The surface this binder covers on its target, a SKP1-like protein from flowering plants (Mesangiospermae), is mostly helical, with a few loop residues, and lies toward the C-terminal end of the chain. It mixes aromatic and aliphatic side chains with polar and charged ones.

The target sequence is: MADNGGKKITLKSSDGEEFEVPEVVAMESQTIRHMIEDDCAENSIPLPNVNSKILSKVIEYCKKHVAAAEAASSKASTEEGTAAAASVTKPSDEDLKTWDAEFVKVDQGTLFDLILAANYLNIKGLLDLTCQTVADMIKGKSPEEIRKTFNIKNDFSPEEEEEIRRENQWAFE

The starting binder is a nanobody of 115 residues: QLQLVESGGGLVQAGGSMRLSCAASRNILLYVMGWHRQAPGKQRELVAKIELYRTDYADSVKGRFTISRDNTKNTVYLQMNSLKVEDTAVYYCAAVDEFTMLSYWGQGTQVTVSS

Here is the predicted structure of the unmutated complex.
């Protein structure tokens, strides 16, 4: 089995910036994983739907979570769990939860962009985190207040938006 | 790509109950999820939908059907009580991503209500 810890993958943002990351970090994205497995990632993987600002934050998240998973694996191999610790949250879990909470302290536009990126890249943990953050922000708001709060910027023309709205009227009414 | 898989359909006597499940391949918290049905010879119609904190129902099923979800399992349910022969249809799970406006559909599950 190849040593994936030393391999690097270059990701190219929509605005042309390149980011070199360890392959294991890039593999947190199921979308990128499939591209690597299909041998489509020779020198760089273009990500036309993610700008450099958002991609750098996505990479930061993935690096932190890979590092946490590697630390947990190493600790588990040297120490076995006990029934007496069943009620205690592991320290690495609390540290990661604290990090995640700080990671999503961003403006609404950035949070929305992270949701879109996590969805596009199919990064389950990031999507779960950002979606839950939005849910917490809007708890207790009416449907109209929620829609107004997230004035989502889509690249659709007015004509495209109307077509989509007509096709999916049931969801918007 | 969001994938939706329905289950739980089948044959049930009128007056009976049935629960349909729709398993999603990823987090569905910020999707508008809906159950639609299409009876033989009729147009597909919305039966129930669920948003973050709101549900809505077609008049023909109000009080009999309940939509719910379990976000830990990325699953949406349709509990159908007091079933009638006219509830016989193929039931489809649908989702609309409120941010991208794209829609996704399952393949459907048959519900047959016998008298």
């Amino acid at each position: 089995m190849a040593d994936n810890g030393g391999k690097k993958i270059t990701l190219k943002s929509s605005d042309g910036e390149e980011f070199e990351v360890p392959e294991v970090v890039a593999m947190e994205s199921q979308t990128i994983r499939h591209m690597i497995e299909d041998d489509c990632a020779e020198n760089s993987i273009p990500l036309p739907n993610v700008n450099s600002k958002i991609l750098s934050k996505v990479i930061e998240y993935c690096k932190k979570h890979v590092a946490a998973a590697e630390a947990a694996s190493s600790k588990a191999s040297t120490e076995e769990g006990t029934a007496a610790a069943a009620s205690v949250t592991k320290p690495s879990d609390e540290d990661l939860k604290t990090w995640d909470a700080e990671f999503v302290k961003v403006d609404q536009g950035t949070l929305f962009d992270l949701i879109l990126a996590a969805n596009y890249l199919n990064i389950k943990g990031l999507l779960d985190l950002t979606c839950q953050t939005v849910a917490d922000m809007i708890k207790g708001k009416s449907p109209e207040e929620i829609r107004k709060t997230f004035n989502i910027k889509n690249d659709f023309s007015p004509e495209e938006e109307e077509e989509i709205r007509r096709e999916n009227q049931w969801a918007f009414e | 790509q969001l994938q939706l898989v329905e289950s739980g359909g089948g044959l049930v006597q009128a007056g009976g109950s049935m629960r349909l499940s729709c398993a999603a391949s990823r987090n569905i918290l910020l999707y508008v999820m809906g159950w639609h049905r299409q009876a033989p010879g009729k147009q597909r119609e919305l039966v129930a939908k669920i948003e973050l904190y709101r549900t809505d129902y077609a008049d023909s099923v109000k009080g009999r059907f309940t939509i719910s979800r379990d976000n830990t399992k990325n699953t949406v349910y349709l509990q159908m009580n007091s079933l009638k022969v006219e509830d016989t249809a193929v039931y489809y799970c649908a989702a609309v991503d409120e941010f991208t406006m794209l829609s996704y559909w399952g393949q459907g599950t048959q519900v047959t209500v016998s008298s």

Numbering is sequential along each chain and follows no antibody scheme. All structures and binding outcomes here are computed, and none is measured. Each variant is made from the best design so far, called the reference, and compared with it.

## Glycine at 52

Does p.Leu52Gly, in CDR2, push the binder's affinity up or down?

Up, by prediction. The starting design cannot be placed reliably on the target, whereas this variant settles with Gly52 just grazing target Cys131, Gln132 and Ala135. Removing the side chain probably lets the loop approach that helix. This variant becomes the reference.

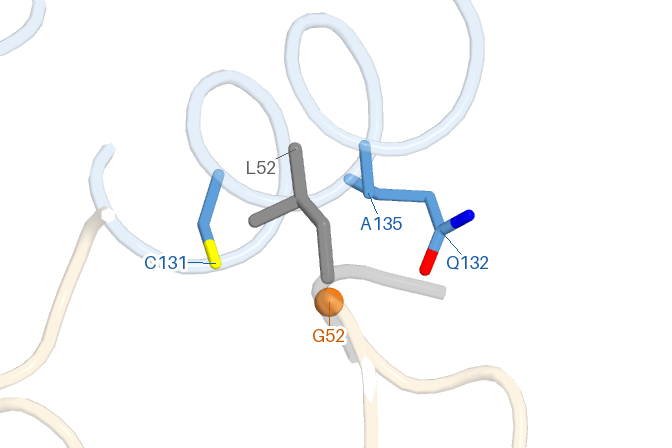
The p.Leu52Gly site, with the old binder laid onto the new pose, the old residue gray, the new one orange and target Cys131, Gln132 and Ala135 blue. These views use one predicted model apiece and draw its polar contacts as dashes; the text counts only contacts that most of the models share.

## Phenylalanine at 53

If the CDR2 variant p.Tyr53Phe were built, would it beat the reference at binding?

Most likely yes, the model says. Losing the hydroxyl removes a hydrogen bond to target Asp128, but the ring still rests on that residue, and the backbone hydrogen bond to target Gln132 remains. The hydroxyl may not repay the cost of shedding its water. The edit is kept.

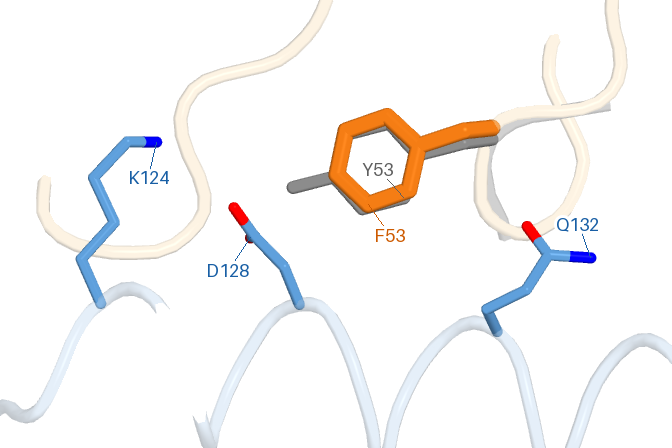
The p.Tyr53Phe edit beside target Lys124, Asp128 and Gln132.

## Tryptophan at 100

Does p.Thr100Trp, in CDR3, leave the target more firmly bound?

No, far less firmly in the prediction. Threonine only brushes target Phe156 and Ile164; tryptophan presses against target Ile152 and Phe156, and the binder shifts. Binder Asn27 and Leu30 gain contacts, but binder Leu29 leaves target Leu127, and binder Phe53 loses its hold on target Asp128 and Gln132. The bulky ring seems to fit only by displacing the other loops, and threonine stays.

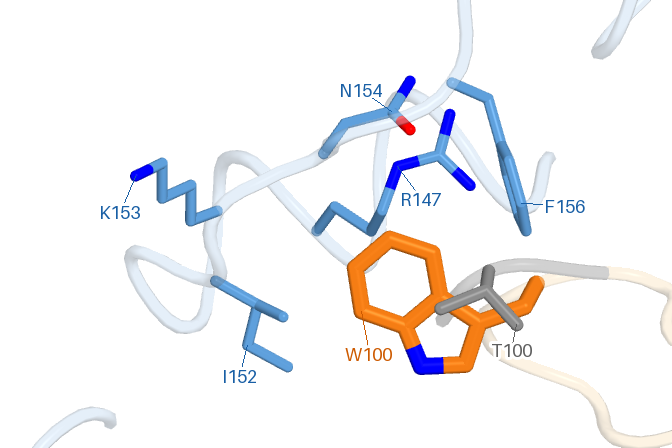
The p.Thr100Trp edit with target Arg147, Ile152 and Phe156.

## Glycine at 101

Is p.Met101Gly, in CDR3, a favourable change for binding?

Yes, it is predicted to be favourable. Methionine's contacts with target Pro143 and Phe172 disappear, while the backbone hydrogen bond to target Asn168 survives. Binder Phe99 gains a backbone hydrogen bond to target Arg147, and binder Thr100 and Phe53 settle against target Phe156 and Gln132, respectively. Glycine's small size and flexibility may help its neighbours seat themselves. The edit is carried forward.

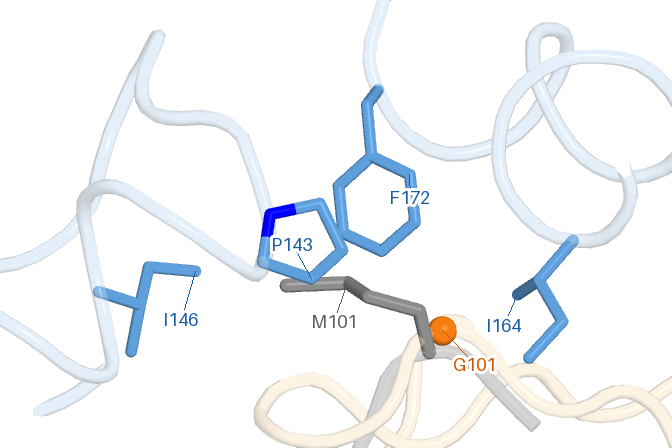
The p.Met101Gly edit among target Pro143, Ile146, Ile164 and Phe172.

## Lysine at 99

Which way does p.Phe99Lys, in CDR3, move the affinity?

Sharply down, as computed. Phenylalanine nestles among target Phe112, Ile146, Phe150 and Ile152, and with lysine the model finds no dependable placement for the binder. Burying a charge in this hydrophobic pocket is probably too costly. The reference stands.

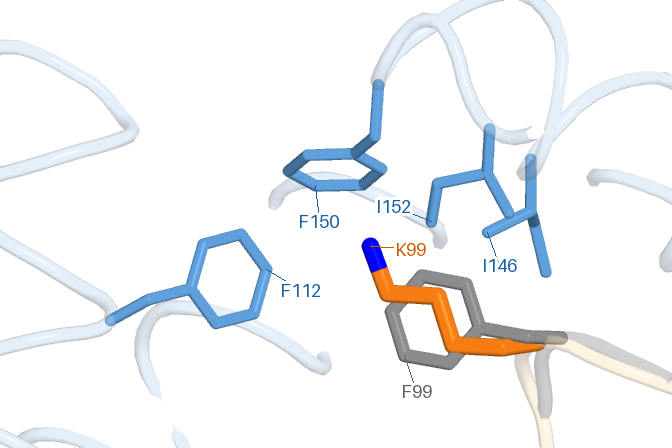
The p.Phe99Lys variant laid onto the earlier design's pose, with target Phe112, Ile146, Phe150 and Ile152.

## Valine at 53

Would a binder built with p.Phe53Val outdo the reference?

Probably not; it is predicted to fall far short. Valine keeps the packing and backbone hydrogen bond with target Gln132 but no longer covers target Asp128. Binder Asn27 also parts from target Asn119, although binder Leu29 picks up target Ile115. A short, branched side chain seems a poor substitute for a broad ring, and Phe53 remains.

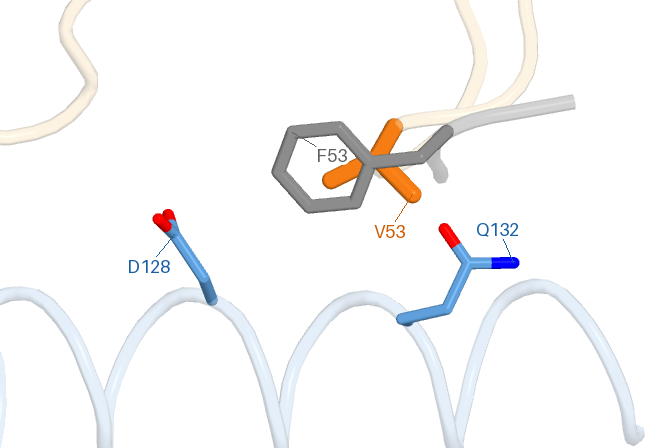
The p.Phe53Val edit next to target Asp128 and Gln132.

## Lysine at 54

Is the target held more firmly with p.Arg54Lys, in CDR2?

No, the modelled hold is much weaker. Arginine forms a salt bridge with target Asp136 while lying against the like-charged target Lys139. Lysine loses the bridge but stays beside Lys139, which plausibly leaves the repulsion uncompensated. The edit is dropped.

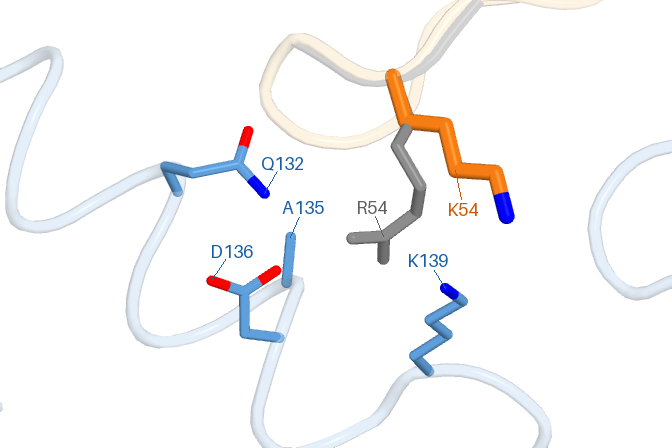
The p.Arg54Lys edit with target Gln132, Ala135, Asp136 and Lys139.

## Tyrosine at 98

Could you say whether p.Glu98Tyr, in CDR3, favours binding?

It does, according to the prediction. Glutamate touches target Ile138, and tyrosine reaches target Val134 as well. Binder Leu30 now meets target Phe112, and binder Glu51 meets target Ile138. An aromatic ring likely suits this nonpolar patch better than a carboxylate does. This variant becomes the reference.

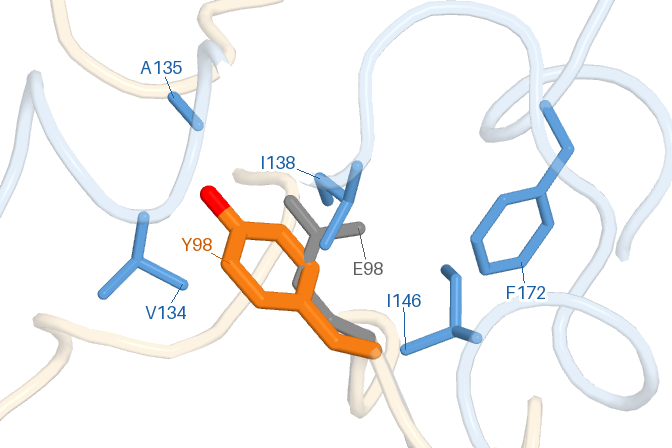
The p.Glu98Tyr edit near target Val134, Ile138 and Phe172.

## Threonine at 98

Does p.Tyr98Thr raise or lower the affinity?

It lowers the predicted affinity. Threonine retains target Ile138 but loses target Val134, and binder Glu51 slips off Ile138. The smaller side chain appears unable to span the patch, so tyrosine stays.

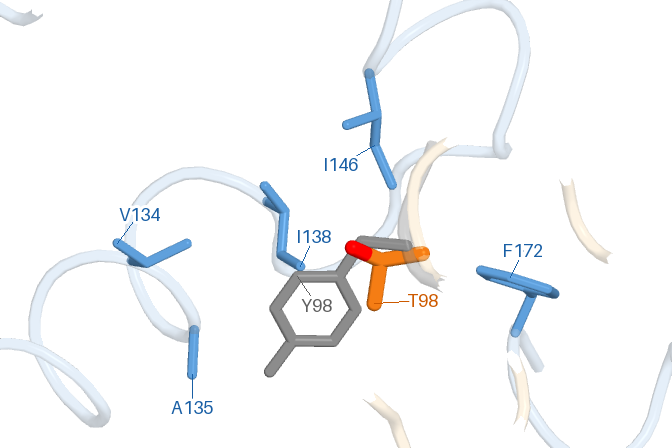
The p.Tyr98Thr edit near target Val134, Ile138 and Phe172.

## Glutamate at 54

Assuming p.Arg54Glu were made, would it bind better than the reference?

Probably not; the two are computed to be about even. Arginine's salt bridge to target Asp136 and hydrogen bond to the backbone of target Ala135 are lost, and glutamate merely skims target Gln132 and Lys139. Relief from the repulsion with Lys139 may offset those losses. The reference keeps arginine.

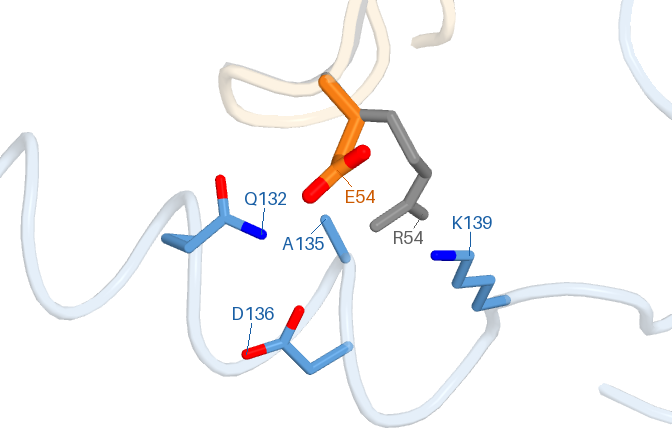
The p.Arg54Glu edit with target Gln132, Ala135, Asp136 and Lys139.

## Aspartate at 99

Does p.Phe99Asp give a firmer grip on the target?

No, a looser one is expected. Aspartate preserves the backbone hydrogen bond to target Arg147 and the contact with target Ile152, but gives up target Phe112, Ile146 and Phe150. Binder Glu51 also loses target Ile138. A short, charged group presumably leaves the oily pocket underfilled, and the edit is set aside.

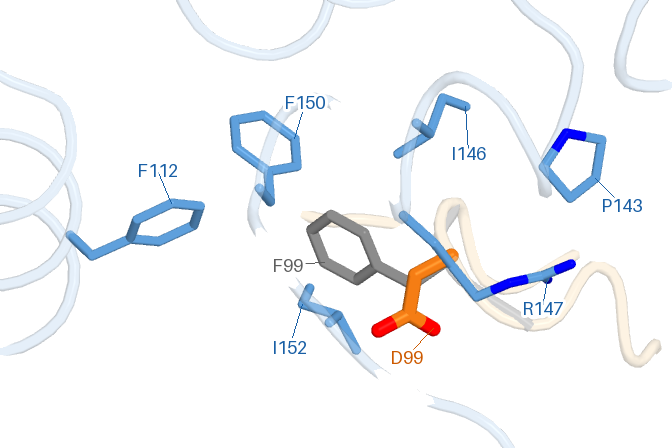
The p.Phe99Asp edit among target Phe112, Ile146, Arg147, Phe150 and Ile152.

## Serine at 52

Does p.Gly52Ser count as a favourable change for binding?

No, it is modelled as strongly unfavourable. Like glycine, serine makes only glancing contact with target Cys131, Gln132 and Ala135. However, binder Glu51 loses target Ile138, and binder Phe53 loses both its packing against target Asp128 and its backbone hydrogen bond to Gln132. Even a small side chain may crowd or reshape the loop. Glycine stays.

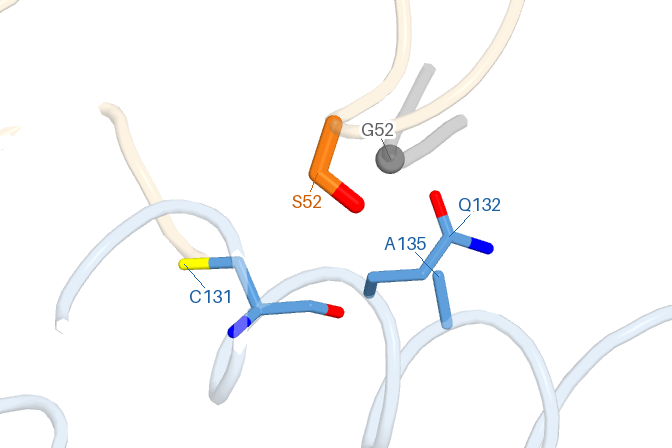
The p.Gly52Ser edit facing target Cys131, Gln132 and Ala135.

## Phenylalanine at 54

Does affinity go up or down with p.Arg54Phe?

Neither, it seems from the prediction. Arginine's polar bonds vanish, along with its positive charge near target Lys139, and the ring instead lies across target Gln132, Ala135, Asp136 and Lys139. The exchange appears roughly balanced, and the reference is unchanged.

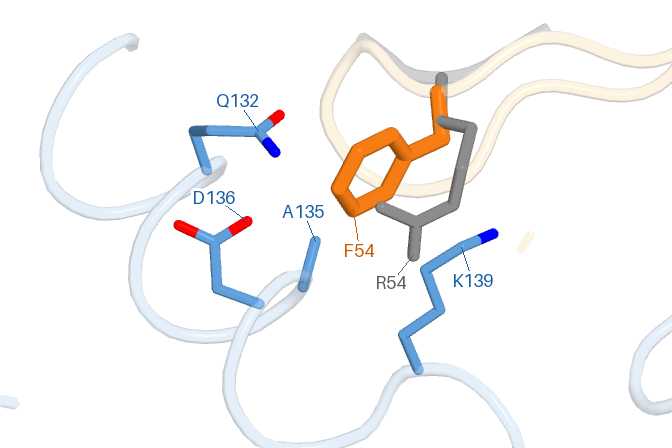
The p.Arg54Phe edit with target Gln132, Ala135, Asp136 and Lys139.

## Lysine at 102

Once built, would the CDR3 variant p.Leu102Lys surpass the reference at binding?

Probably not; the model puts them about level. Both side chains lean on target Phe156 and Ile164. Lysine's hydrocarbon stem may stand in for leucine while its charged tip stays in water. Leucine is retained.

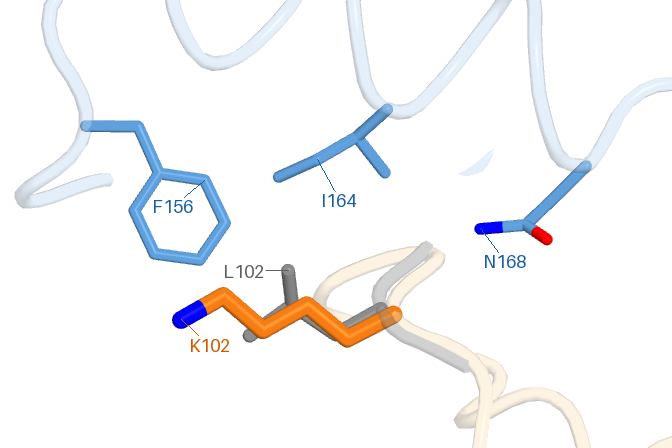
The p.Leu102Lys edit beside target Phe156, Ile164 and Asn168.

## Valine at 52

Would p.Gly52Val hold the target more tightly than the reference does?

No, much less tightly, as modelled. Valine makes fuller contact with target Ala135 than glycine does, but binder Glu51 and Arg54 lose their packing against target Ile138 and Lys139, respectively, and binder Phe53 loses its backbone hydrogen bond to target Gln132. The side chain probably wedges the loop away from the helix. The edit is discarded.

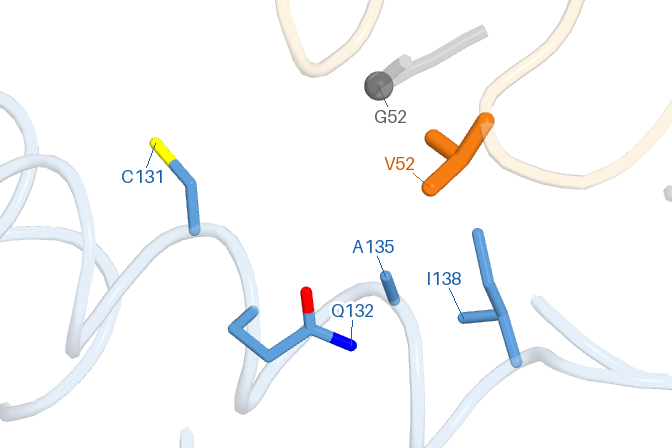
The p.Gly52Val edit facing target Cys131, Gln132, Ala135 and Ile138.

## Valine at 33

Is p.Met33Val, in CDR1, helpful for binding?

It is predicted to be neutral. Methionine and valine each come only just within reach of target Trp170, so there seems little to gain or lose in the swap. Methionine remains.

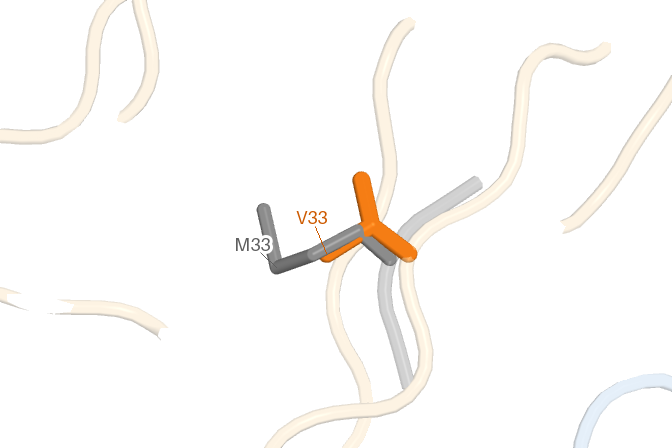
The p.Met33Val edit, with no target residue close enough to be drawn.

## Aspartate at 101

In which direction does p.Gly101Asp push the affinity?

Far down, by prediction. Glycine makes a backbone hydrogen bond to target Asn168, while the aspartate variant cannot be positioned with confidence. Since methionine also trails glycine, this spot may need room or backbone freedom, and a charge near hydrophobic target residues could add to the cost. Glycine is kept.

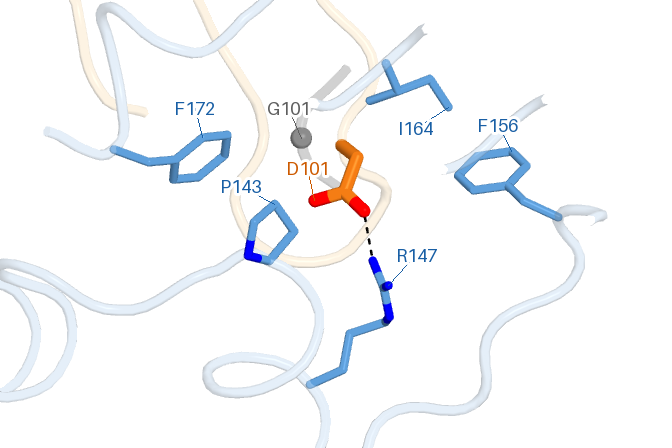
The p.Gly101Asp edit with target Pro143, Arg147, Phe156, Ile164 and Phe172.

## Methionine at 102

Supposing p.Leu102Met were built, would it beat the reference?

Probably not; their predicted binding is about even. Methionine sits against target Phe156 and Ile164 just as leucine does, suggesting that various side chains with enough hydrocarbon can serve here. The reference stands.

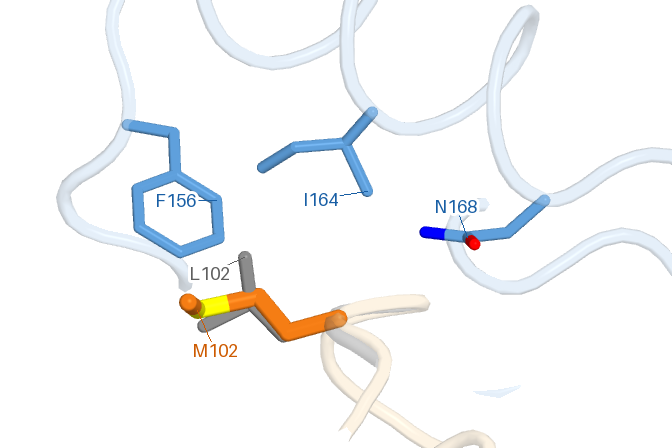
The p.Leu102Met edit beside target Phe156, Ile164 and Asn168.

## The resulting design

Which design comes out best overall?

It is p.Leu52Gly/p.Tyr53Phe/p.Glu98Tyr/p.Met101Gly, which is predicted to bind far better than the start and has a confidently modelled interface.

Its sequence is: QLQLVESGGGLVQAGGSMRLSCAASRNILLYVMGWHRQAPGKQRELVAKIEGFRTDYADSVKGRFTISRDNTKNTVYLQMNSLKVEDTAVYYCAAVDYFTGLSYWGQGTQVTVSS

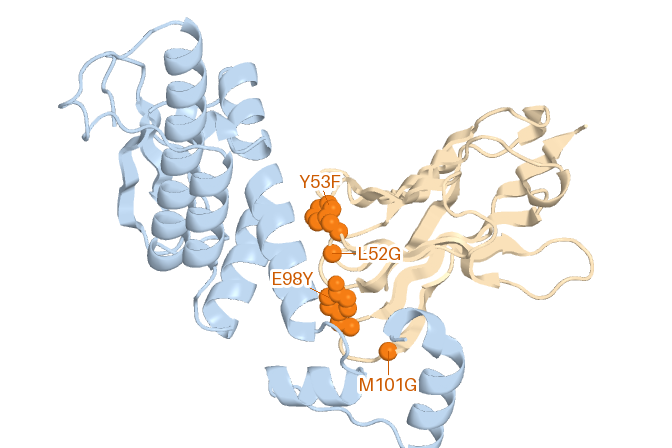
The whole final complex, with the target pale blue, the binder pale orange and the side chains that differ from the start as orange spheres.

## What this target wants

What do the predictions favour in a binder?

They favour aromatic side chains supported by well-placed glycines. Binder Phe99 fills the pocket of target Phe112, Ile146, Phe150 and Ile152, binder Tyr98 spans target Val134 and Ile138, and binder Phe53 covers target Asp128 and Gln132. Glycine beats every alternative tried at binder positions 52 and 101, probably because it lets the nearby rings and backbone hydrogen bonds settle into place.

The modelled interface also gathers binder His36, Leu46, Lys49, Ala94 and Val96 around target Trp170, although no variant tests their importance. There is latitude elsewhere in the binder: position 102 accepts leucine, methionine or lysine, position 33 methionine or valine, and position 54 arginine, glutamate or phenylalanine.

The predictions argue against giving the binder a charge at 99, a side chain at 52 or 101, a small branched residue at 53 or 98, or tryptophan at 100. They also disfavour lysine at 54, which sits beside target Lys139 without a compensating salt bridge.